# Nanobody mutations against an Agrococcus plasmid stabilization protein

Target, plasmid stabilization protein from Agrococcus (possibly one domain): MTLSDWSEHPAARAELLAAADRLPIDVASMLIDAAERAVEDVLAHPDAWPALSTAETNATIRRRTIRPFRMGVVYVVADQRVRVLAYAHERREPGYWASRIEDST

Starting nanobody, numbered sequentially like the target: QVQLVETGGGLVQPGGSLKLSCAASGSNVIIYFEGWYRQAPGKQRELVATMSKGGLTSSEDSVKGRFTISRDNAKNTVYLQMNSLKPEDTAVYYCNAVTLDGGATEYWGQGTQVTVSS

The two are predicted to dock like this:
């Protein structure tokens, strides 16, 4: 299944910009390009990426790595649309983005 | 420093079309996360459509299928094609861009009024 419709939670956009802001401009550009490639991968193969363990939610939440950075695109698929919930650093508390599932419906 | 200028707003009848333009000018900086927002009287500013550096687009559900964001890199301009306009689309439309120039800097235009009324 390949999708082309997607959205990005405002808090996820803020996370990516904050991560880029901490980097030299050339590395920040590379991070943004890598994040876009990861979103493209998600759109091309929405079900291919590892599911995350989350308590008390019916939605299947998945994560695609942003190589070579220590970050990932956290997303859910609803109504044939990819909804990016977070650009999460691997060391962030798992599930911190959970409230964003209902904010971006 | 980057300056964003919106044009193309105006008065249009329901069912009509408008094409908004947002021209970016300034120093030699890289622009990321260009988007369109709107603010109706008495309401909070809301996202309408976005386009990434690599050309990935998204749009709010209420405008999906009616509004299309696009970009002309040669003119450093982003567009919002608005079709099948409804009275509820009446708002001031703002373009937004982010640049990286020693930090992530967000820029907004002054806005252009769109009025959909018979």
């Amino acid at each position: 299944m390949t999708l082309s419709d997607w959205s990005e939670h405002p808090a996820a956009r803020a996370e990516l910009l904050a991560a880029a802001d901490r980097l030299p401009i050339d590395v920040a550009s590379m991070l943004i390009d890598a994040a876009e490639r990861a979103v493209e991968d998600v759109l091309a193969h929405p079900d291919a990426w590892p599911a995350l363990s989350t308590a008390e939610t019916n939605a299947t939440i998945r994560r695609r790595t942003i190589r070579p950075f220590r970050m990932g695109v956290v997303y859910v698929v609803a109504d044939q649309r990819v909804r990016v919930l977070a650009y999460a650093h691997e060391r962030r508390e798992p599930g911190y983005w959970a409230s964003r599932i209902e904010d971006s419906t | 420093q980057v300056q964003l200028v919106e044009t193309g707003g105006g008065l249009v009848q329901p069912g009509g079309s408008l094409k908004l333009s947002c021209a970016a000018s300034g120093s030699n900086v890289i622009i990321y996360f260009e988007g369109w927002y709107r603010q109706a009287p008495g309401k909070q500013r809301e996202l309408v459509a976005t386009m990434s550096k690599g050309g990935l687009t998204s749009s709010e559900d209420s405008v999906k299928g009616r509004f299309t964001i696009s970009r002309d890199n040669a003119k450093n301009t982003v567009y919002l094609q608005m079709n099948s306009l409804k009275p509820e689309d009446t708002a001031v439309y703002y373009c937004n861009a982010v640049t990286l120039d020693g930090g992530a800097t967000e820029y907004w235009g002054q806005g252009t009024q769109v009025t959909v009324s018979s």

All structures and outcomes here are computational predictions, and no affinity has been measured.

## Candidate 1

The binder mutations Phe33→Tyr and Thr105→Lys give higher predicted affinity than the starting design. In CDR1, Phe33 rests against target Arg13, Leu16, Leu17 and Ile32, with a backbone hydrogen bond to Arg13. Tyr33 keeps only the packing against Arg13 and Leu17, and binder position 105 makes no lasting contact before or after. The contacts do not explain the gain. Both mutations carry forward as the current lead.

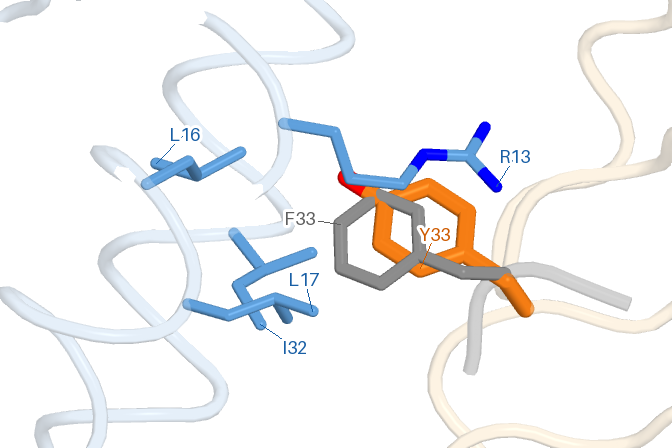
Binder Phe33→Tyr, with the old side chain in gray, the new in orange, and target Arg13, Leu16, Leu17 and Ile32 in blue. The close-ups each come from a single predicted structure, whose polar contacts are dashed; the text counts only contacts that most of the models share.

## Candidate 2

With Gly55→Asp and Leu56→Phe in CDR2, predicted affinity is far lower than the current lead's. Binder Leu56 lies against target Trp6, Glu36, Val39 and Glu40, while binder Gly55 grazes Glu36. The candidate cannot be placed reliably on the target. Aspartate may repel the nearby glutamate, or the phenyl ring may fit poorly.

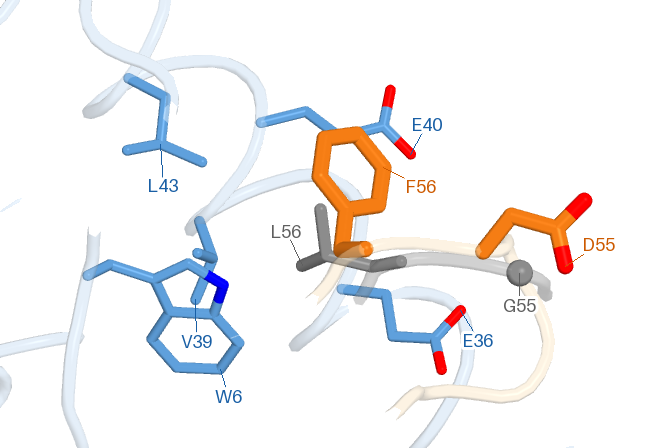
Binder Leu56→Phe and Gly55→Asp with target Trp6, Glu36, Val39 and Glu40.

## Candidate 3

Asn28→Thr, Val98→Arg and Thr99→Ala together lower predicted affinity sharply. Of the original binder residues, only Val98 in CDR3 has a steady partner, target Leu17. The new binding mode is uncertain, but a long, charged arginine is plausibly a poor match for that hydrophobic contact.

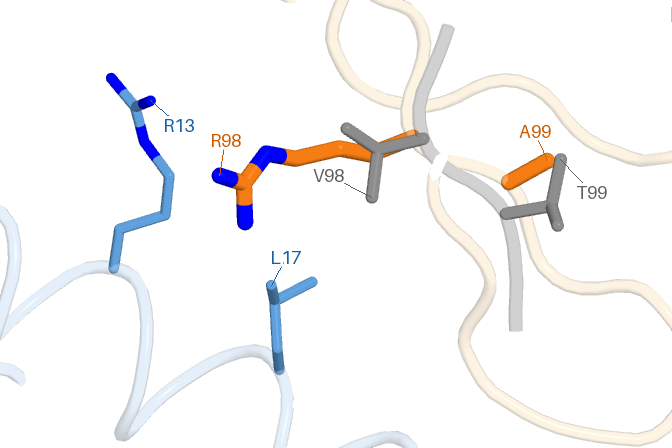
Binder Val98→Arg and Thr99→Ala with target Arg13 and Leu17.

## Candidate 4

Combining Ser52→Pro, Gly55→Tyr and Val98→Ile gives much lower predicted affinity. In the current lead, binder Ser52 hydrogen-bonds to target Glu36, which binder Gly55 also brushes, and binder Val98 meets target Leu17. Proline removes the bonding hydroxyl, and both CDR2 mutations restrict the backbone. Without a dependable model of the complex, these remain only possible causes.

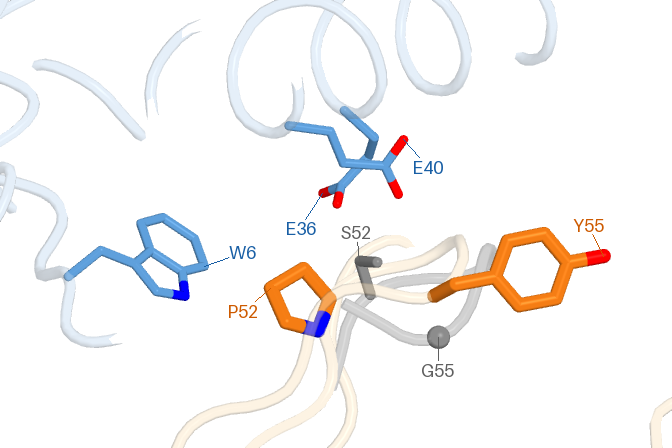
Binder Gly55→Tyr and Ser52→Pro with target Trp6, Glu36 and Glu40.

## Candidate 5

For Ile30→Leu, Leu56→Val and Thr57→Val, predicted affinity is far lower. Beforehand, binder Ile30 has no persistent contact, and Thr57 bonds to target Trp6 through its backbone. The candidate's orientation is unresolved. One possibility is that valine at binder position 56 is too short to span target Trp6 and the helix bearing Val39, as leucine does.

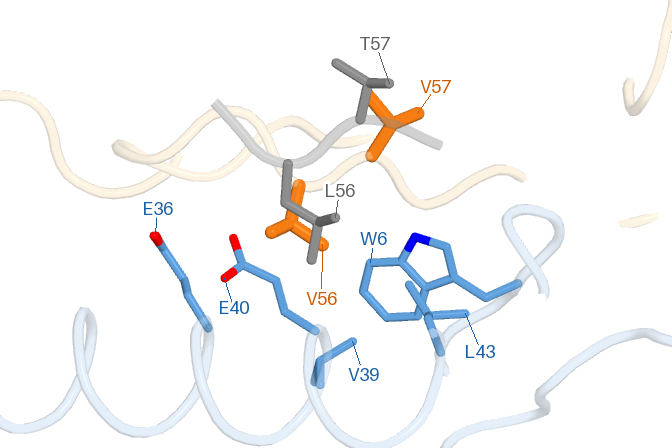
Binder Leu56→Val and Thr57→Val with target Trp6, Glu36, Val39 and Glu40.

## Candidate 6

This candidate carries Thr50→Gln, Leu56→Trp and Gly103→Asn, and its predicted affinity is much lower. Binder Thr50 and Gly103 only skim target Arg13 and Asp21, respectively, so Leu56 is the most engaged residue replaced. A bulky indole may crowd its site, although the modelled complex is too uncertain to confirm this.

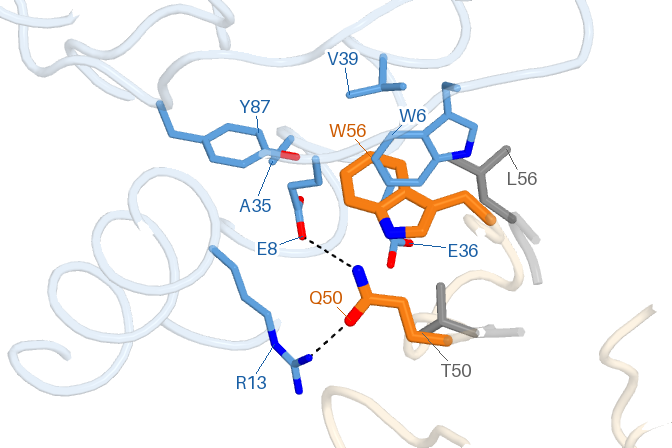
Binder Leu56→Trp and Thr50→Gln with target Trp6, Arg13, Glu36 and Val39.

## Candidate 7

Thr50→Leu and Ser52→Thr yield higher predicted affinity. Binder position 50 exchanges a glancing contact with target Arg13 for packing against target Trp6. Binder Thr52 keeps serine's hydrogen bond to target Glu36 and also reaches Trp6. Better nonpolar coverage of the indole probably helps, though neither mutation is tested alone. Both enter the current lead.

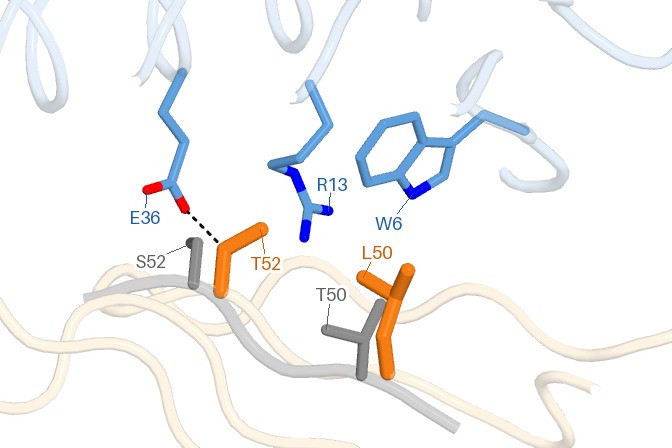
Binder Ser52→Thr and Thr50→Leu with target Trp6, Arg13 and Glu36.

## Candidate 8

When Thr52→Tyr is paired with Leu56→His, predicted affinity is far lower. In the current lead, binder Thr52 engages target Trp6 and Glu36, and binder Leu56 nestles among target Trp6, Glu36, Val39, Glu40 and Leu43. Polar histidine may suit that partly hydrophobic site poorly, but no reliable structure emerges and the two effects cannot be separated.

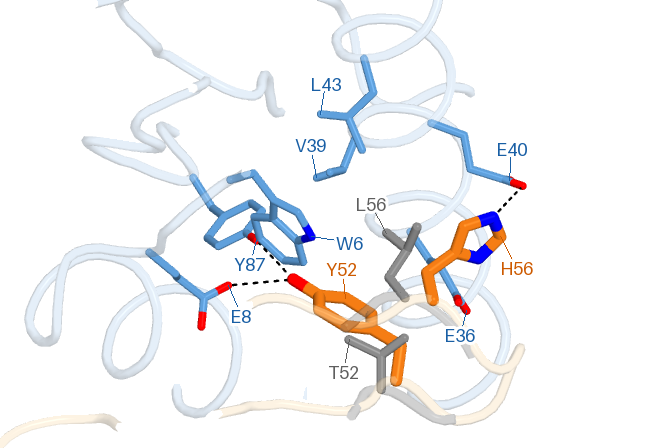
Binder Leu56→His and Thr52→Tyr with target Trp6, Glu8, Glu36 and Val39.

## Candidate 9

Leu56→Pro, Thr57→Asp and Ser58→Leu lower predicted affinity greatly. All the replaced binder residues contact target Trp6: Leu56 by packing, Thr57 by a backbone hydrogen bond, and Ser58 by packing and a bond to the tryptophan's backbone. The new contacts cannot be assigned with confidence. Proline may distort this stretch as well as removing leucine's packing.

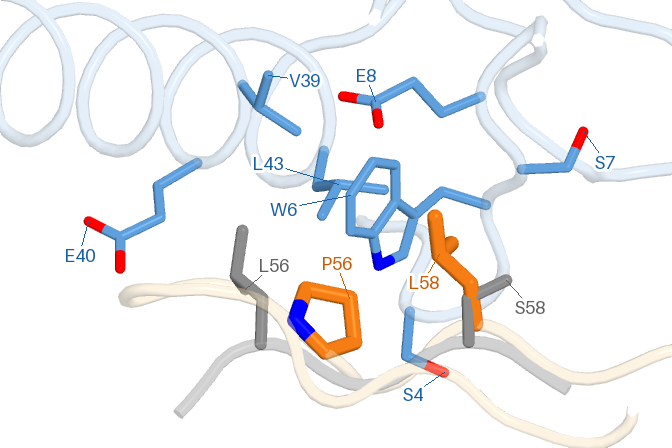
Binder Leu56→Pro and Ser58→Leu, overlaid on the earlier design's pose, with target Trp6, Ser7, Val39 and Glu40.

## Candidate 10

After Leu56→Asn, Thr57→Leu and Leu100→Ile, predicted affinity is much lower. Binder Leu100 in CDR3 originally covers target Ala20, Ile25, Ala28 and Ile32, and the CDR2 pair contacts target Trp6. No trustworthy arrangement is found for the candidate. A polar amide at binder position 56 could weaken hydrophobic packing, and altered branching at 57 or 100 may contribute.

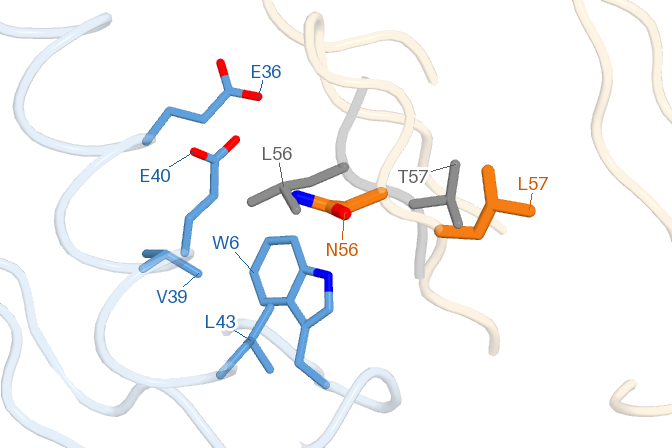
Binder Leu56→Asn and Thr57→Leu with target Trp6, Val39, Glu40 and Leu43.

## Candidate 11

Introducing Ser58→Asp and Val98→Glu leaves predicted affinity far lower. Binder Ser58 and Val98 lie against target Trp6 and Leu17, respectively. Burying carboxylates against these nonpolar side chains would be costly, especially on an already acidic target, but the candidate's placement is too uncertain to show this.

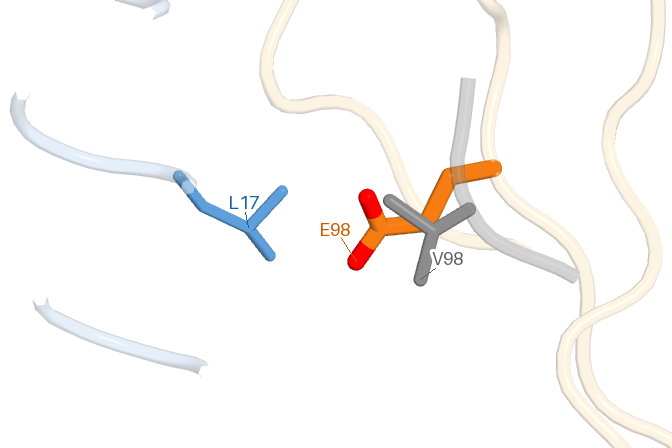
Binder Val98→Glu, overlaid on the earlier design's pose, with target Leu17.

## Candidate 12

Tyr33→Arg with the reversion Thr52→Ser gives lower predicted affinity. Binder Arg33 forms salt bridges to target Glu8 and Glu36 in place of tyrosine's packing against target Arg13 and Leu17. Binder Ser52 still bonds to Glu36, but both it and Leu50 lose contact with target Trp6. The new charge pairs apparently do not make up for the lost packing.

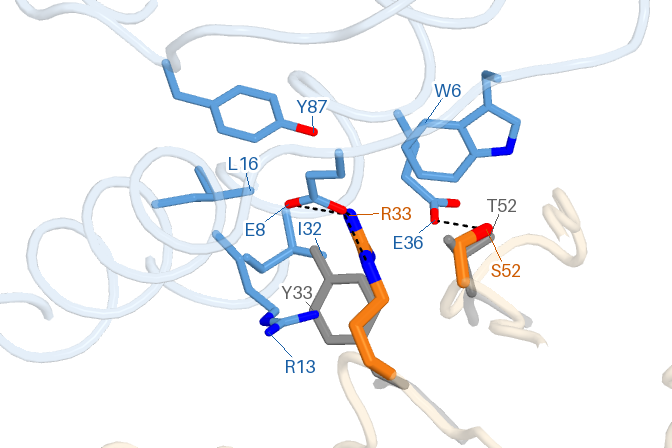
Binder Tyr33→Arg and Thr52→Ser with target Trp6, Glu8, Arg13 and Glu36.

## Candidate 13

With Tyr33→Leu and Ser58→Pro, predicted affinity is lower. Binder Leu33 retains tyrosine's partners, target Arg13 and Leu17. Binder Pro58 touches target Trp6 and Ser7 but lacks serine's hydrogen bond to the Trp6 backbone, and binder Leu50 shifts from Trp6 to Arg13. A looser hold on the tryptophan may contribute, as may the smaller side chain at binder position 33.

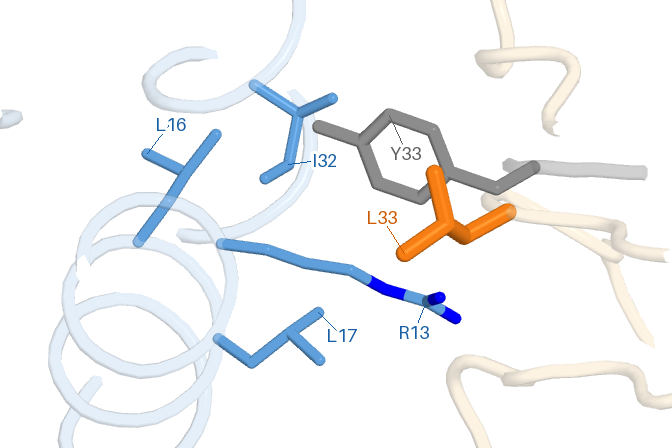
Binder Tyr33→Leu with target Arg13, Leu16, Leu17 and Ile32.

## Candidate 14

Thr52→Tyr, Gly54→Arg and Ser58→Leu together give far higher predicted affinity, and all join the current lead. Binder Tyr52 gives up threonine's hydrogen bond to target Glu36, but lies against target Trp6, Glu8 and Glu36 and hydrogen-bonds to Glu8 and Arg13. Binder Arg54 keeps glycine's backbone bond to Glu36 and extends along target Asp33, Glu36 and Arg37. It forms a salt bridge with target Glu40, despite the nearby positive charge of Arg37. Binder Leu58 loses serine's hydrogen bond but covers target Trp6 and Ser7.

The larger side chains probably join the target's strand and helices into a fuller contact surface. Tyr52 and Leu58 also occur in candidates 8 and 9, respectively, which suggests that the accompanying mutations, notably at Leu56, drive those losses.

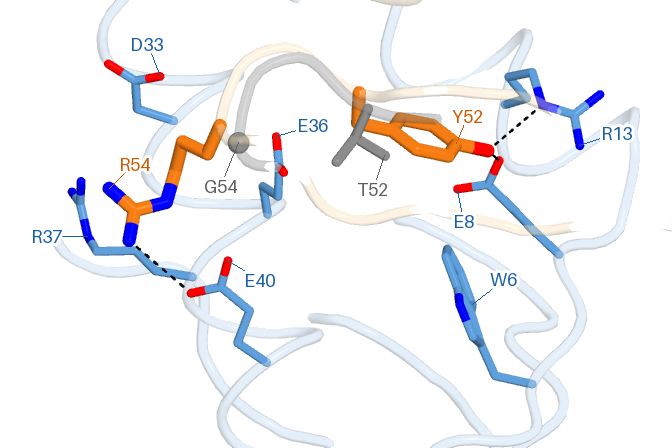
Binder Thr52→Tyr and Gly54→Arg with target Trp6, Glu8, Arg13, Asp33, Glu36, Arg37 and Glu40.

## Candidate 15

The reversion Arg54→Gly, combined with Gly103→Asn, lowers predicted affinity. Binder Gly54 retains the backbone bond to target Glu36 but loses the helix packing and the salt bridge to target Glu40. Binder Tyr52 also loses contacts, including its bond to target Arg13. Since binder position 103 only grazes target Asp21 in either form, removing arginine is the likelier cause.

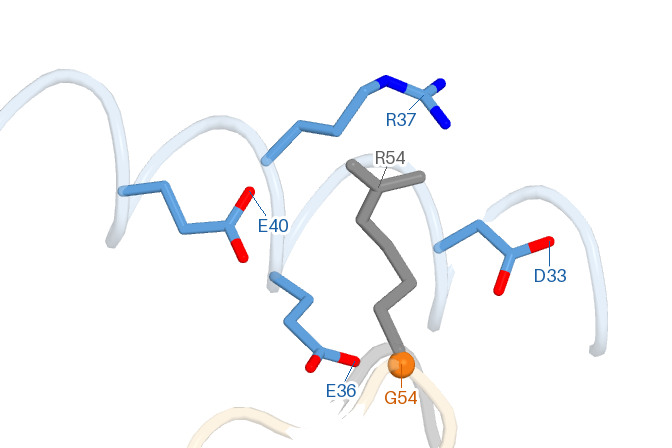
Binder Arg54→Gly with target Asp33, Glu36, Arg37 and Glu40.

## Candidate 16

For Ile30→Val and Leu56→Pro, predicted affinity is far lower. Binder Val30 keeps contact with target Ile25 but no longer reaches Ser29. Whereas binder Leu56 sits against target Trp6, Glu36 and Val39 and bonds to Glu36 through its backbone, Pro56 makes only faint contact. Neighbouring binder Gly55 also loses its backbone bond to Glu36. Proline, which has no amide hydrogen to donate, probably disrupts both bonding and packing here.

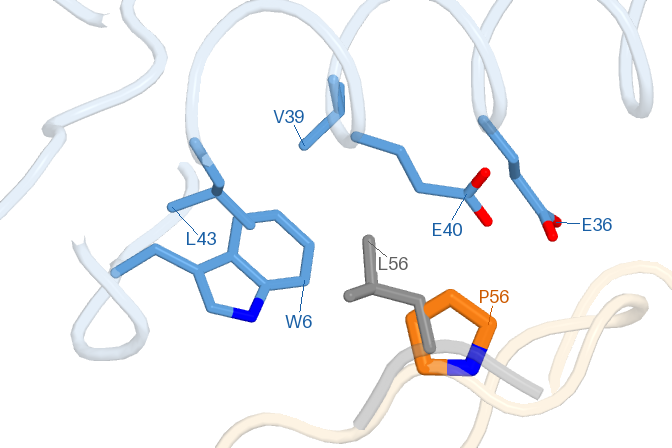
Binder Leu56→Pro with target Trp6, Glu36, Val39 and Glu40.

## Candidate 17

Tyr32→Leu, Val98→Leu and Gly103→Arg result in much lower predicted affinity. Binder Tyr32 spans target Arg13, Leu16, Leu17 and Ile32 and hydrogen-bonds to the Arg13 backbone, while leucine reaches only Ile32. Binder Leu98 still meets target Leu17, and binder Arg103 gains a salt bridge to target Asp21. Losing the tyrosine plausibly outweighs that bridge, though Leu98 may also disturb CDR3, where binder Leu100 loses target Ala20.

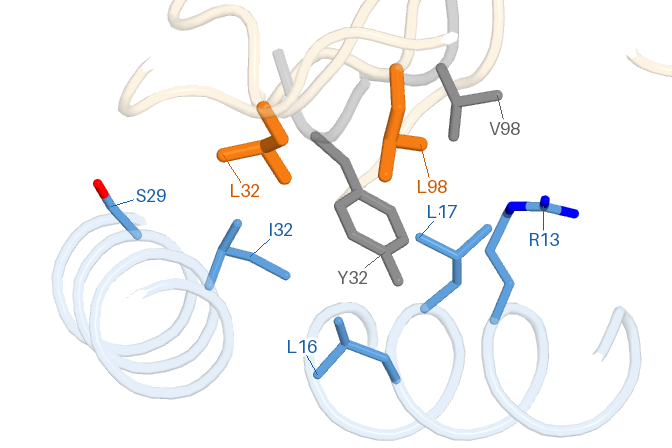
Binder Tyr32→Leu and Val98→Leu with target Arg13, Leu16, Leu17 and Ile32.

## Candidate 18

Pairing Tyr32→Thr with Arg54→Leu gives lower predicted affinity. Of tyrosine's partners, binder Thr32 retains only target Ile32. Binder Leu54 preserves arginine's helix packing and backbone bond but cannot form the salt bridge to target Glu40. Either loss could account for the decline, and the current lead is retained.

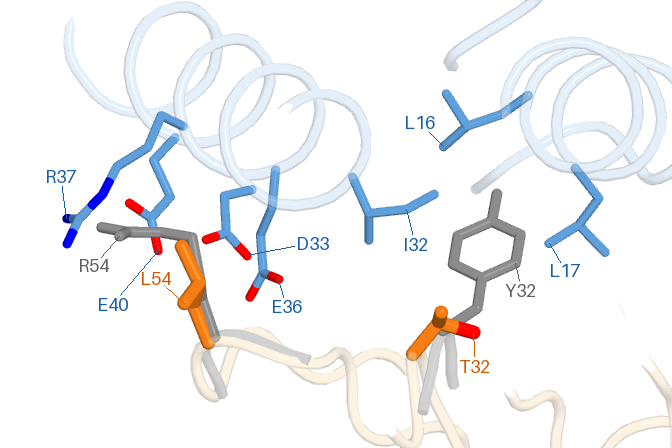
Binder Arg54→Leu and Tyr32→Thr with target Leu17, Ile32, Glu36, Arg37 and Glu40.

## Final design and target preferences

Candidate 14 is the best design overall, with a confidently modelled interface and far higher predicted affinity than the starting nanobody. It differs from the start by Phe33→Tyr, Thr50→Leu, Ser52→Tyr, Gly54→Arg, Ser58→Leu and Thr105→Lys.

Final sequence: QVQLVETGGGLVQPGGSLKLSCAASGSNVIIYYEGWYRQAPGKQRELVALMYKRGLTLSEDSVKGRFTISRDNAKNTVYLQMNSLKPEDTAVYYCNAVTLDGGAKEYWGQGTQVTVSS

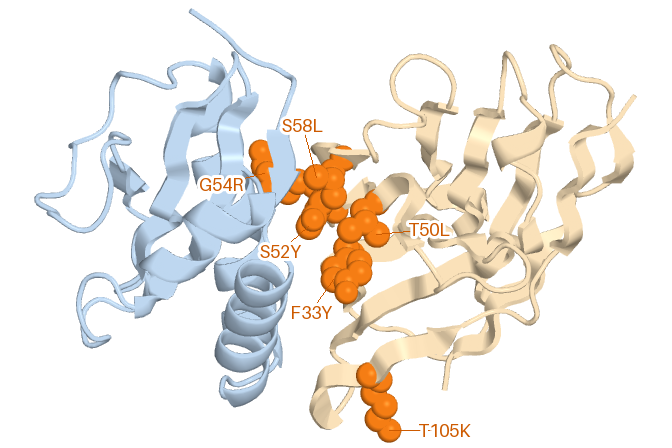
The whole final complex, with the target in pale blue, the binder in pale orange and side chains that differ from the start as orange spheres.

The predictions favor a binder whose CDR2 covers target Trp6 and complements the acidic helix face bearing Asp33, Glu36 and Glu40. On the binder, this means tyrosine at 52 for combined packing and hydrogen bonding, long positive side chains at 53 and 54, and leucines at 56 and 58. The backbone of binder residues 53 to 56 should remain able to bond to target Glu36.

Outside CDR2, the favored design keeps aromatic Tyr32 against target Arg13, Leu16, Leu17 and Ile32, while binder Tyr33 joins Leu50 against Arg13. Aliphatic binder Val98 and Leu100 cover target Leu17, Ala20 and Ile32. Framework Asp61 and Lys64 pair with target Arg81 and Asp5, although their importance is untested.

The predictions disfavor replacing binder Leu56 or Val98, since every candidate that does so has far lower predicted affinity, even with similar side chains. They also argue against shrinking binder Tyr32 or Arg54, placing proline in CDR2, and trading aromatic packing for new salt bridges. Because every candidate combines mutations, these preferences for individual positions remain inferences.